The target is a multi-ubiquitin domain-containing protein from Hyphomicrobiales, possibly a single domain of it.

Target sequence: MANPNADTVEIFVNTQPHHVSKGEISHADLVKIAYGVVGEEVRGYSVTYERGPNPDKPDDVLPFGGSIKVKKDMRFDVFPTGRS

Starting antibody Fv, with VH and VL each numbered sequentially: VH: QVQLQESGPGLVKPSETLSLTCTVSGGSMKGYKWSWIRQPPGKGLEWIGYINYKGIAQYNPSLKSRVTISVDTAKNQFSLNLNSVTAADTAVYYCARSSRIKVDPDDYFRYMDVWGQGTPVTVSS VL: DIVMTQSPLSLPVTPGEPASMSCRSSQSLQLSDGYNLLDWYLQKPGQSPQLLIYLASYRASGVSDRFSGSGSGTNFTLKISRVEAEDVGVYYCMQDYRRPYTFGPGTKVDIK

Folding the sequences together gives this model.
């Protein structure tokens, strides 16, 4: 039986490990992972990341409606807007 | 040659705010993390937090309710505010730079490669 | 929080002889790609800490090849092949695997 994680990478969301599909991950995906929130309420959350794929911007904001290519061991912080 | 220098008052009264500034000379703040670390007398090191040039900060949860780190790129400085201090906050405070290193084409890691000289702060009435 | 421990806490040494010290973490510091997020710092008397080793085994720029780091997961070792007088100080391990980043209590190296 094929390993179900063969096409996944490990990342961290609010310090907790998660296995996600290779490719891109969205702001909405990360809010869902962190808080279980979906739909229009996603707009009320902020996402920052570290160890990102662009060496010129390794630590930055992932804006609402945005996506970023997943790199193994990336660190995401997801929080309600107005908290850090 | 990048150099870091802490500045601020060496004596702070209990319940007041400790305010320190780290001045960065000889280099840009962009692309690095800028950290505060402290060392109580005769004790080990404690990470307080870090900030990048865009103002994205992370804090030690043990201090998060009392600490703010800020950055002023026009002055090439970053600062520490620690509210409501007690004698337990007496320490030498260090600022430090975390640099990037690539160990292969797809990965980079960070380490604190440049430290300030440290500034002693005493919390006493 | 990841708790870091070090042994011995005090290490008397004779110049010219080797020295060895260990660091242990309460959970693995190894990333999925095999790198260990464990650094070593030396704090000489009256000075700020200086980086010696990063990623468990890589020497920082300008650090003597007398220093070597090894280990993985939860167990790490720093060795000095021949101790010199300027090696006196406190050696701290630190993890940056997971926030909050934490230091060990230090190993104090003194000339006996």
């Amino acid at each position: 039986m094929a390993n179900p994680n063969a096409d996944t990478v490990e990342i961290f969301v609010n310090t907790q490990p998660h296995h996600v599909s290779k490719g891109e991950i969205s702001h909405a995906d990360l809010v869902k992972i962190a808080y279980g929130v979906v739909g229009e309420e996603v707009r009320g959350y902020s996402v920052t990341y570290e160890r990102g794929p662009n060496p010129d911007k390794p630590d930055d904001v992932l804006p609402f409606g945005g996506s970023i290519k997943v790199k193994k061991d990336m660190r995401f912080d997801v929080f309600p807007t107005g908290r850090s | 040659q990048v150099q870091l220098q802490e500045s601020g008052p060496g004596l702070v009264k209990p319940s007041e705010t400790l305010s320190l500034t780290c001045t960065v000379s000889g280099g840009s703040m962009k692309g690095y993390k800028w950290s505060w670390i402290r060392q109580p007398p005769g004790k080990g090191l404690e990470w307080i937090g870090y900030i990048n040039y865009k103002g994205i900060a992370q804090y030690n949860p043990s201090l998060k309710s009392r600490v703010t780190i800020s950055v002023d790129t026009a002055k090439n400085q970053f600062s520490l505010n620690l509210n409501s201090v007690t004698a337990a906050d007496t320490a030498v405070y260090y600022c430090a730079r975390s640099s990037r290193i690539k160990v292969d084409p797809d990965d980079y890691f960070r380490y604190m490669d440049v430290w300030g000289q440290g500034t002693p702060v005493t919390v006493s009435s | 929080d990841i708790v870091m421990t070090q042994s011995p806490l005090s290490l008397p040494v004779t110049p010219g002889e080797p020295a060895s010290m260990s660091c242990r973490s309460s959970q693995s510091l190894q990333l999925s790609d095999g790198y260990n997020l464990l650094d070593w710092y030396l704090q000489k008397p009256g000075q700020s800490p200086q980086l010696l080793i990063y990623l468990a085994s890589y020497r920082a720029s300008g650090v003597s090849d007398r220093f070597s780091g090894s280990g993985s997961g939860t167990n790490f070792t720093l060795k000095i092949s021949r101790v010199e007088a300027e090696d006196v100080g406190v050696y701290y391990c630190m993890q940056d695997y997971r926030r909050p980043y934490t230091f060990g209590p230090g190993t104090k190296v003194d000339i006996k």

All structures and effects described here come from a structural model, so they are plausible predictions that no measurement has confirmed.

## Round 1: VH 50 and VL 99

Q: What happens with glutamate in place of VH Tyr50 (CDR-H2) and glycine in place of VL Arg99 (CDR-L3)?

A: The pair is expected to enhance affinity and becomes the current lead. VH Tyr50 packed against and hydrogen-bonded to target Glu50, whereas the glutamate finds no steady partner. VL Arg99 formed salt bridges with target Glu50 and Asp77; glycine instead makes backbone hydrogen bonds to Thr15 and Gln16, perhaps because the loop can now approach more closely.

The binder shifts, bringing VH Lys33 and Ile56 to target Asp77 and giving up contacts with Asp60 and Pro55. This round alone cannot separate the two edits.

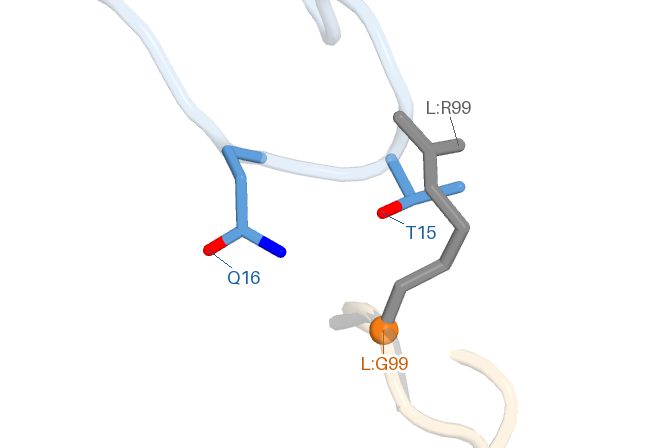
Glycine (orange) in place of VL Arg99 (gray) near target Thr15 and Gln16 (blue), with the old binder laid onto the new pose. Only one of the repeated predictions is pictured each time, with dashes for its possible hydrogen bonds; the text counts only contacts that most of the models share.

## Round 2: VH 50

Q: What does tyrosine in place of VH Glu50 do?

A: Restoring tyrosine is expected to enhance affinity, and this design takes over as the current lead. Where glutamate had no steady contact, the ring packs on target Thr15 and Asp77 and hydrogen-bonds to Asp77. A neutral donor probably suits this acidic spot better than another carboxylate. Only VL Gly99 now differs from the start, so it earns the credit for the gain so far.

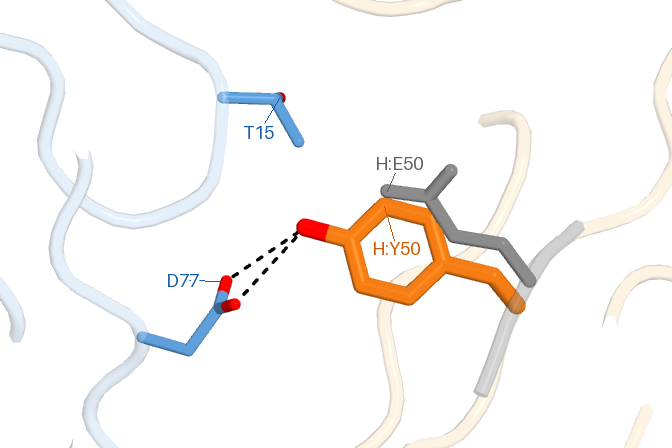
Tyrosine in place of VH Glu50, with target Thr15 and Asp77.

## Round 3: VH 58

Q: How does lysine in place of VH Gln58, in CDR-H2, fare?

A: It is expected to reduce affinity sharply and is dropped. Glutamine hydrogen-bonds to target Asn14 and Asp77 and packs on Asn14 and Thr15. Lysine gains a salt bridge with Asp77 and a hydrogen bond to Thr48, but leaves Asn14 and Thr15. The pose shifts, and VH Tyr50 loses its hold on target Thr15 and Asp77. The new contacts apparently cannot replace the network around the neutral amide.

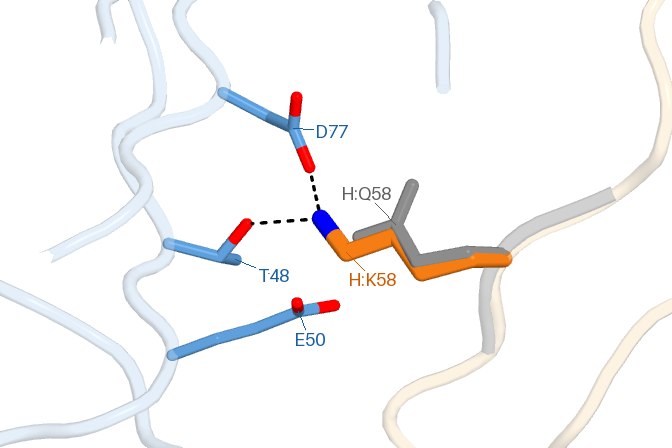
Lysine in place of VH Gln58, with target Thr48, Glu50 and Asp77 and the old binder laid onto the new pose.

## Round 4: VL 31

Q: What follows from arginine in place of VL Leu31, in CDR-L1?

A: The edit is expected to reduce affinity greatly, so leucine stays. Both side chains pack on target Phe12 and Asp73, and arginine adds a salt bridge to Asp73. However, it also brings positive charge near target Arg51, which loses its packing with VH Phe109. Extra bulk and repulsion may outweigh the new ion pair.

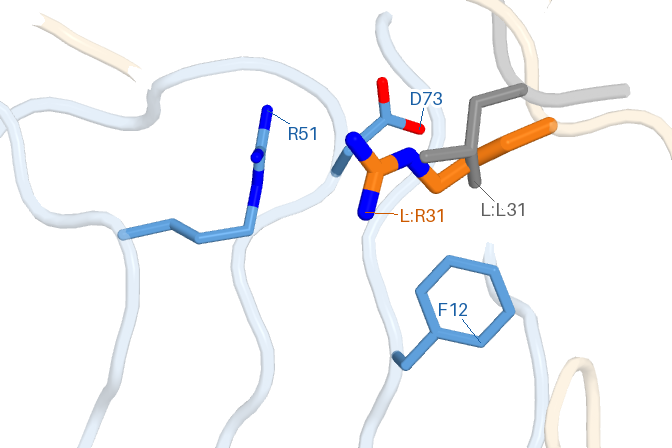
Arginine in place of VL Leu31, with target Phe12, Arg51 and Asp73.

## Round 5: VH 58

Q: What about phenylalanine in place of VH Gln58?

A: This is expected to reduce affinity by a wide margin and is not kept. The ring packs on target Asn14 and Asp77 but cannot form glutamine's hydrogen bonds to them. Other contacts fall away too, including VH Tyr50's packing on target Asp77 and VL Tyr101's hydrogen bond to target Arg75. Packing alone seems insufficient at this polar spot.

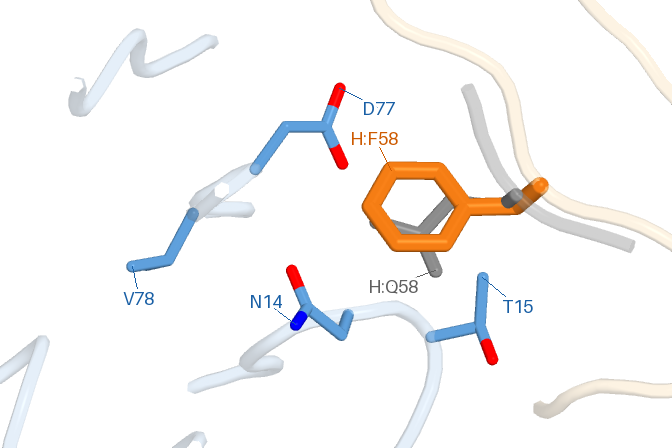
Phenylalanine in place of VH Gln58, with target Asn14, Thr15, Asp77 and Val78.

## Round 6: VL 101

Q: What is the effect of threonine in place of VL Tyr101, in CDR-L3?

A: Threonine is expected to reduce affinity severely, and the current lead stands. Tyrosine packs on target Thr15 and hydrogen-bonds to Arg75. With threonine, the model cannot place the binder reliably, so its contacts are unknown. The short side chain may fail to fill the ring's space.

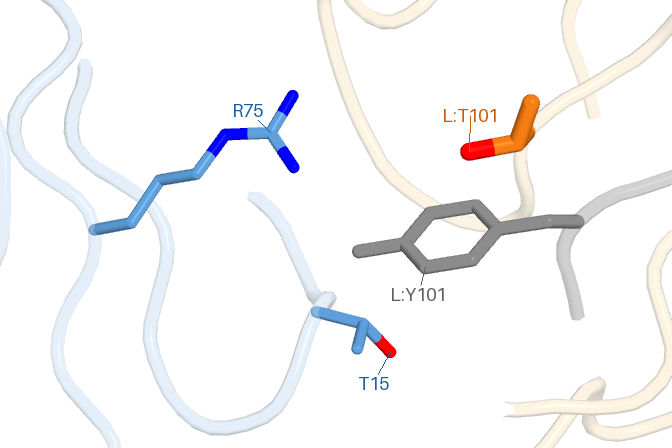
Threonine in place of VL Tyr101, with target Thr15 and Arg75.

## Round 7: VL 97 and 101

Q: What comes of tryptophan in place of VL Tyr97 and phenylalanine in place of VL Tyr101, both in CDR-L3?

A: Affinity is expected to stay about the same, and neither edit is adopted. Tryptophan keeps the packing on target Phe12 and the backbone hydrogen bond to Arg75, while trading a hydrogen bond to Glu10 for packing on Pro17. Phenylalanine still rests on target Thr15 but loses the bond to Arg75. Contacts with target Lys71 and Gln16 lapse elsewhere. The rings appear more important than their hydroxyls, although the edits could offset each other.

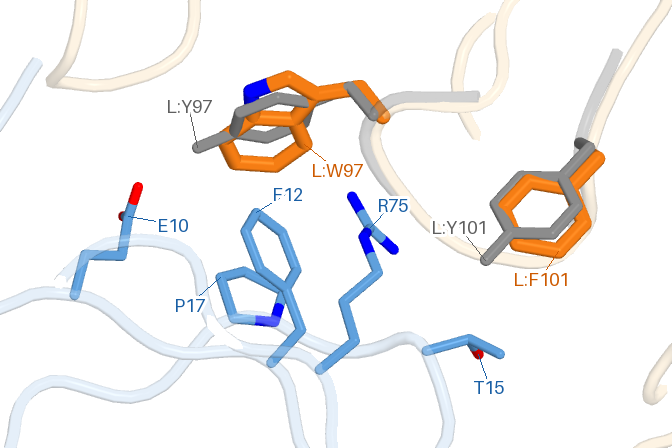
Tryptophan in place of VL Tyr97 and phenylalanine in place of VL Tyr101, with target Glu10, Phe12, Thr15, Pro17 and Arg75.

## Round 8: VH 50 and 108

Q: How does the design respond to glutamate in place of VH Tyr50 and phenylalanine in place of VH Tyr108 (CDR-H3)?

A: Together they are expected to reduce affinity steeply, and both are discarded. Glutamate only grazes target Thr15 and loses tyrosine's packing and hydrogen bond with Asp77. Phenylalanine preserves the backbone hydrogen bond to target Arg51 and the packing on Pro58. Given round 2, glutamate is the likelier cause.

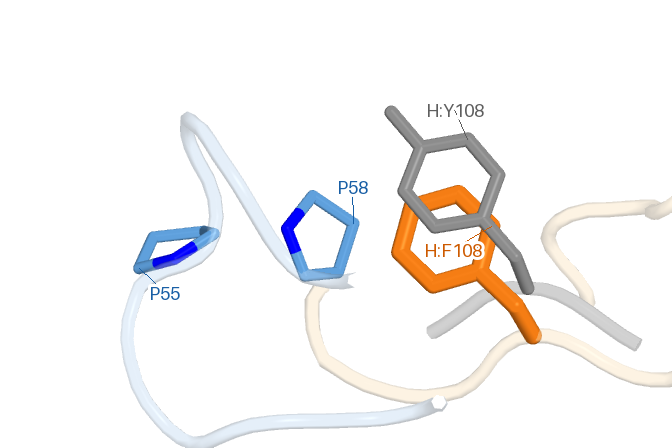
Phenylalanine in place of VH Tyr108, with target Pro55 and Pro58.

## Round 9: VH 55

Q: What does alanine in place of VH Gly55, in CDR-H2, do?

A: It is expected to leave affinity essentially unchanged, so glycine remains. Either residue only brushes target Phe79, and the added methyl group seems neither to help nor to obstruct.

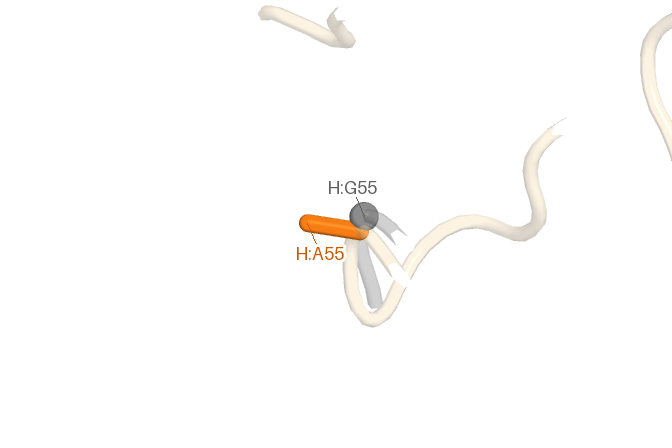
Alanine in place of VH Gly55, with no target residue close enough to draw.

## Round 10: VH 111

Q: What happens with isoleucine in place of VH Tyr111, in CDR-H3?

A: Isoleucine is expected to enhance affinity and joins the current lead. Neither residue touches the target steadily, so the contacts do not explain the gain. An effect on the loop's shape is possible.

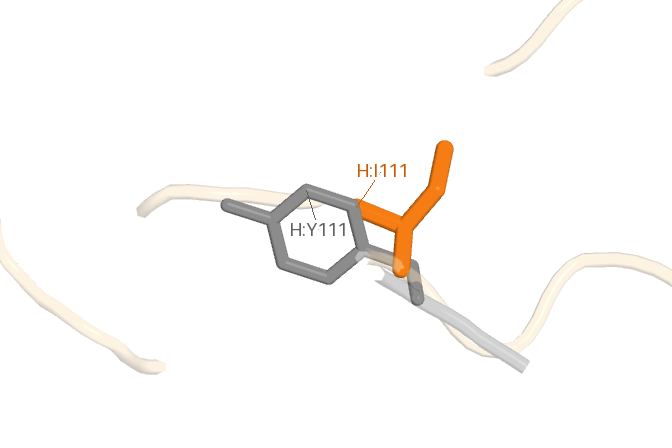
Isoleucine in place of VH Tyr111, with no target residue close enough to draw.

## Round 11: VH 108

Q: How does phenylalanine in place of VH Tyr108 fare alone?

A: Little change in affinity is expected, and tyrosine is retained. The packing on target Pro58 and the backbone hydrogen bond to Arg51 persist, so the hydroxyl looks dispensable. This further implicates the glutamate in round 8.

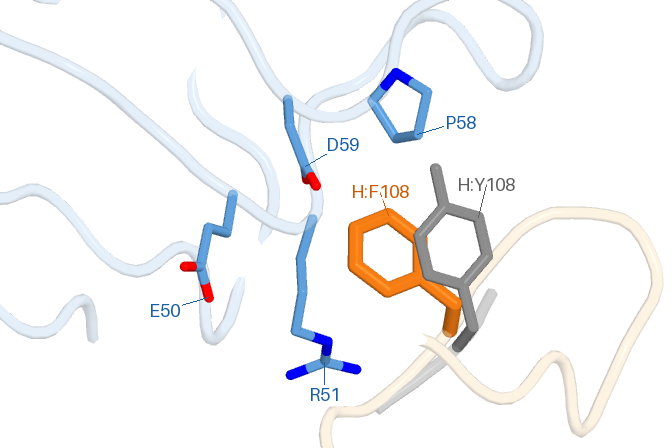
Phenylalanine in place of VH Tyr108, with target Glu50, Arg51, Pro58 and Asp59.

## Round 12: VL 31

Q: What about phenylalanine in place of VL Leu31?

A: The edit is expected to reduce affinity and is set aside. The ring keeps leucine's packing on target Phe12 and Asp73 and also reaches Arg75, so lost contacts do not account for the result. Taken with arginine in round 4, it suggests that the site prefers a more compact, uncharged side chain.

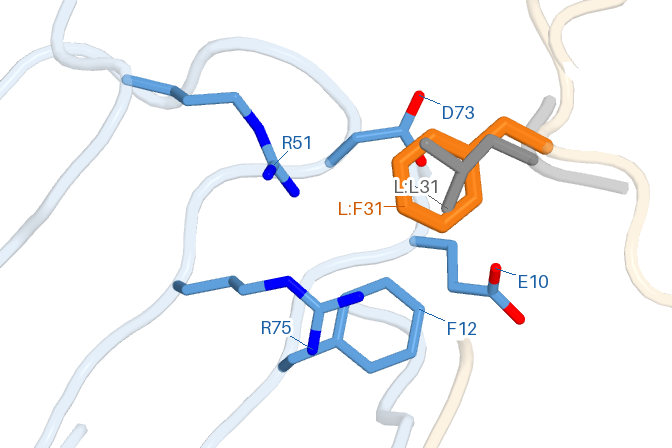
Phenylalanine in place of VL Leu31, with target Glu10, Phe12, Arg51, Asp73 and Arg75.

## Round 13: VH 58

Q: With VH Ile111 present, what does phenylalanine in place of VH Gln58 do?

A: Once more it is expected to reduce affinity sharply, and glutamine stays. The ring packs on target Asn14, Thr15 and Asp77, but glutamine's hydrogen bonds are gone. VH Tyr50 again loses its packing on target Asp77, and VH Asn52 its hydrogen bond to target Thr48. Every replacement tried here disturbs VH Tyr50, suggesting that it and glutamine work together.

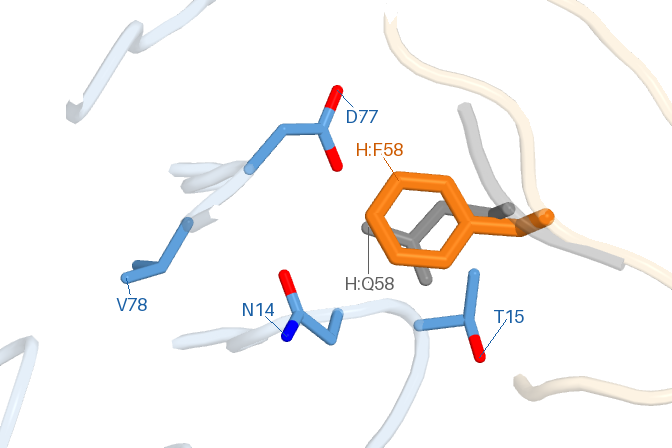
Phenylalanine in place of VH Gln58, with target Asn14, Thr15, Asp77 and Val78.

## Round 14: VH 33 and 54

Q: What follows from arginine in place of both VH Lys33 (CDR-H1) and VH Lys54 (CDR-H2)?

A: The pair is expected to reduce affinity, so both lysines remain. VH Arg33 keeps the salt bridge with target Glu50 but no longer packs on it. VH Arg54 keeps the packing on target Val61 but leaves Thr48. With charge unchanged, poorer fit is a plausible cause, though neither edit can be singled out.

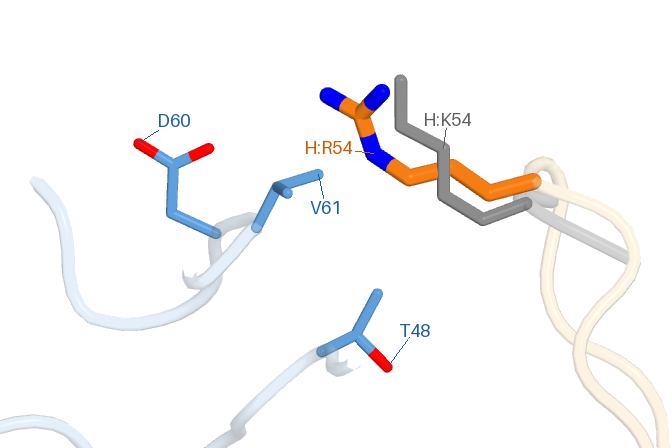
Arginine in place of VH Lys54, with target Thr48, Asp60 and Val61.

## Round 15: VH 106 and 107

Q: What is the effect of glutamate in place of VH Asp106 and asparagine in place of VH Asp107, both in CDR-H3?

A: Affinity is expected to hold roughly steady, and the current lead is kept. Glutamate retains the hydrogen bond to target Lys71, which uses the backbone. Asparagine exchanges salt bridges with target Arg51 and Lys71 for a hydrogen bond to Arg51. In this pairing, those salt bridges appear nonessential.

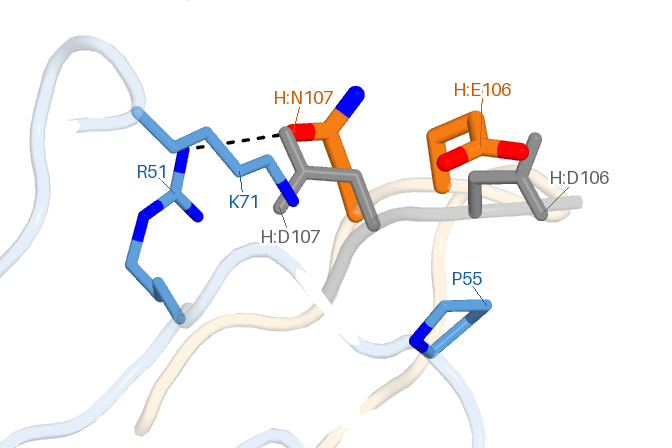
Glutamate in place of VH Asp106 and asparagine in place of VH Asp107, with target Arg51, Pro55 and Lys71.

## What the target wants

The best design comes from round 10, with glycine in place of VL Arg99 and isoleucine in place of VH Tyr111. Its modelled interface is confident, and it is expected to enhance affinity greatly over the start.

Final sequence: VH: QVQLQESGPGLVKPSETLSLTCTVSGGSMKGYKWSWIRQPPGKGLEWIGYINYKGIAQYNPSLKSRVTISVDTAKNQFSLNLNSVTAADTAVYYCARSSRIKVDPDDYFRIMDVWGQGTPVTVSS VL: DIVMTQSPLSLPVTPGEPASMSCRSSQSLQLSDGYNLLDWYLQKPGQSPQLLIYLASYRASGVSDRFSGSGSGTNFTLKISRVEAEDVGVYYCMQDYRGPYTFGPGTKVDIK

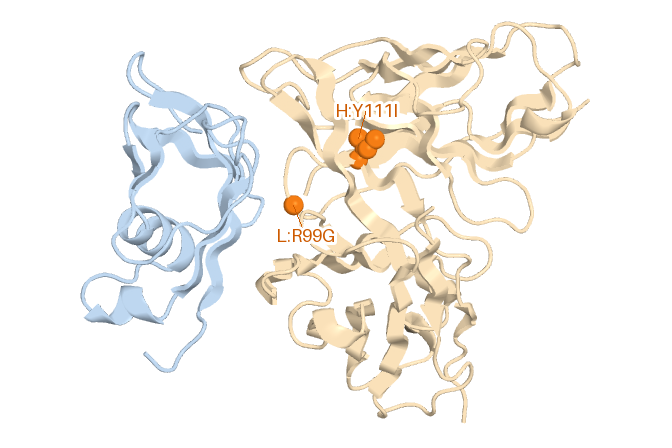
The final complex, with the target pale blue, the binder pale orange and side chains that differ from the start as orange spheres.

The predictions favor a close, uncharged fit around target Asn14, Thr15, Gln16 and Asp77. That means glycine at VL 99 for backbone hydrogen bonds, tyrosine at VH 50 and glutamine at VH 58 for packing and polar bonds, and an aromatic ring at VL 101. Around target Phe12, they favor compact leucine at VL 31 and a ring at VL 97.

Target Glu50 and Asp59 are met by the positive charges of VH Lys33, Arg100 and Arg110, and target Pro58 by either ring tried at VH 108. Isoleucine is favored at VH 111 despite having no steady contact.

The predictions argue against glutamate at VH 50, lysine or phenylalanine at VH 58, bulkier residues at VL 31, threonine at VL 101, and arginine at VH 33 and 54 together. Above all, they disfavor gaining a salt bridge at the cost of the surrounding fit.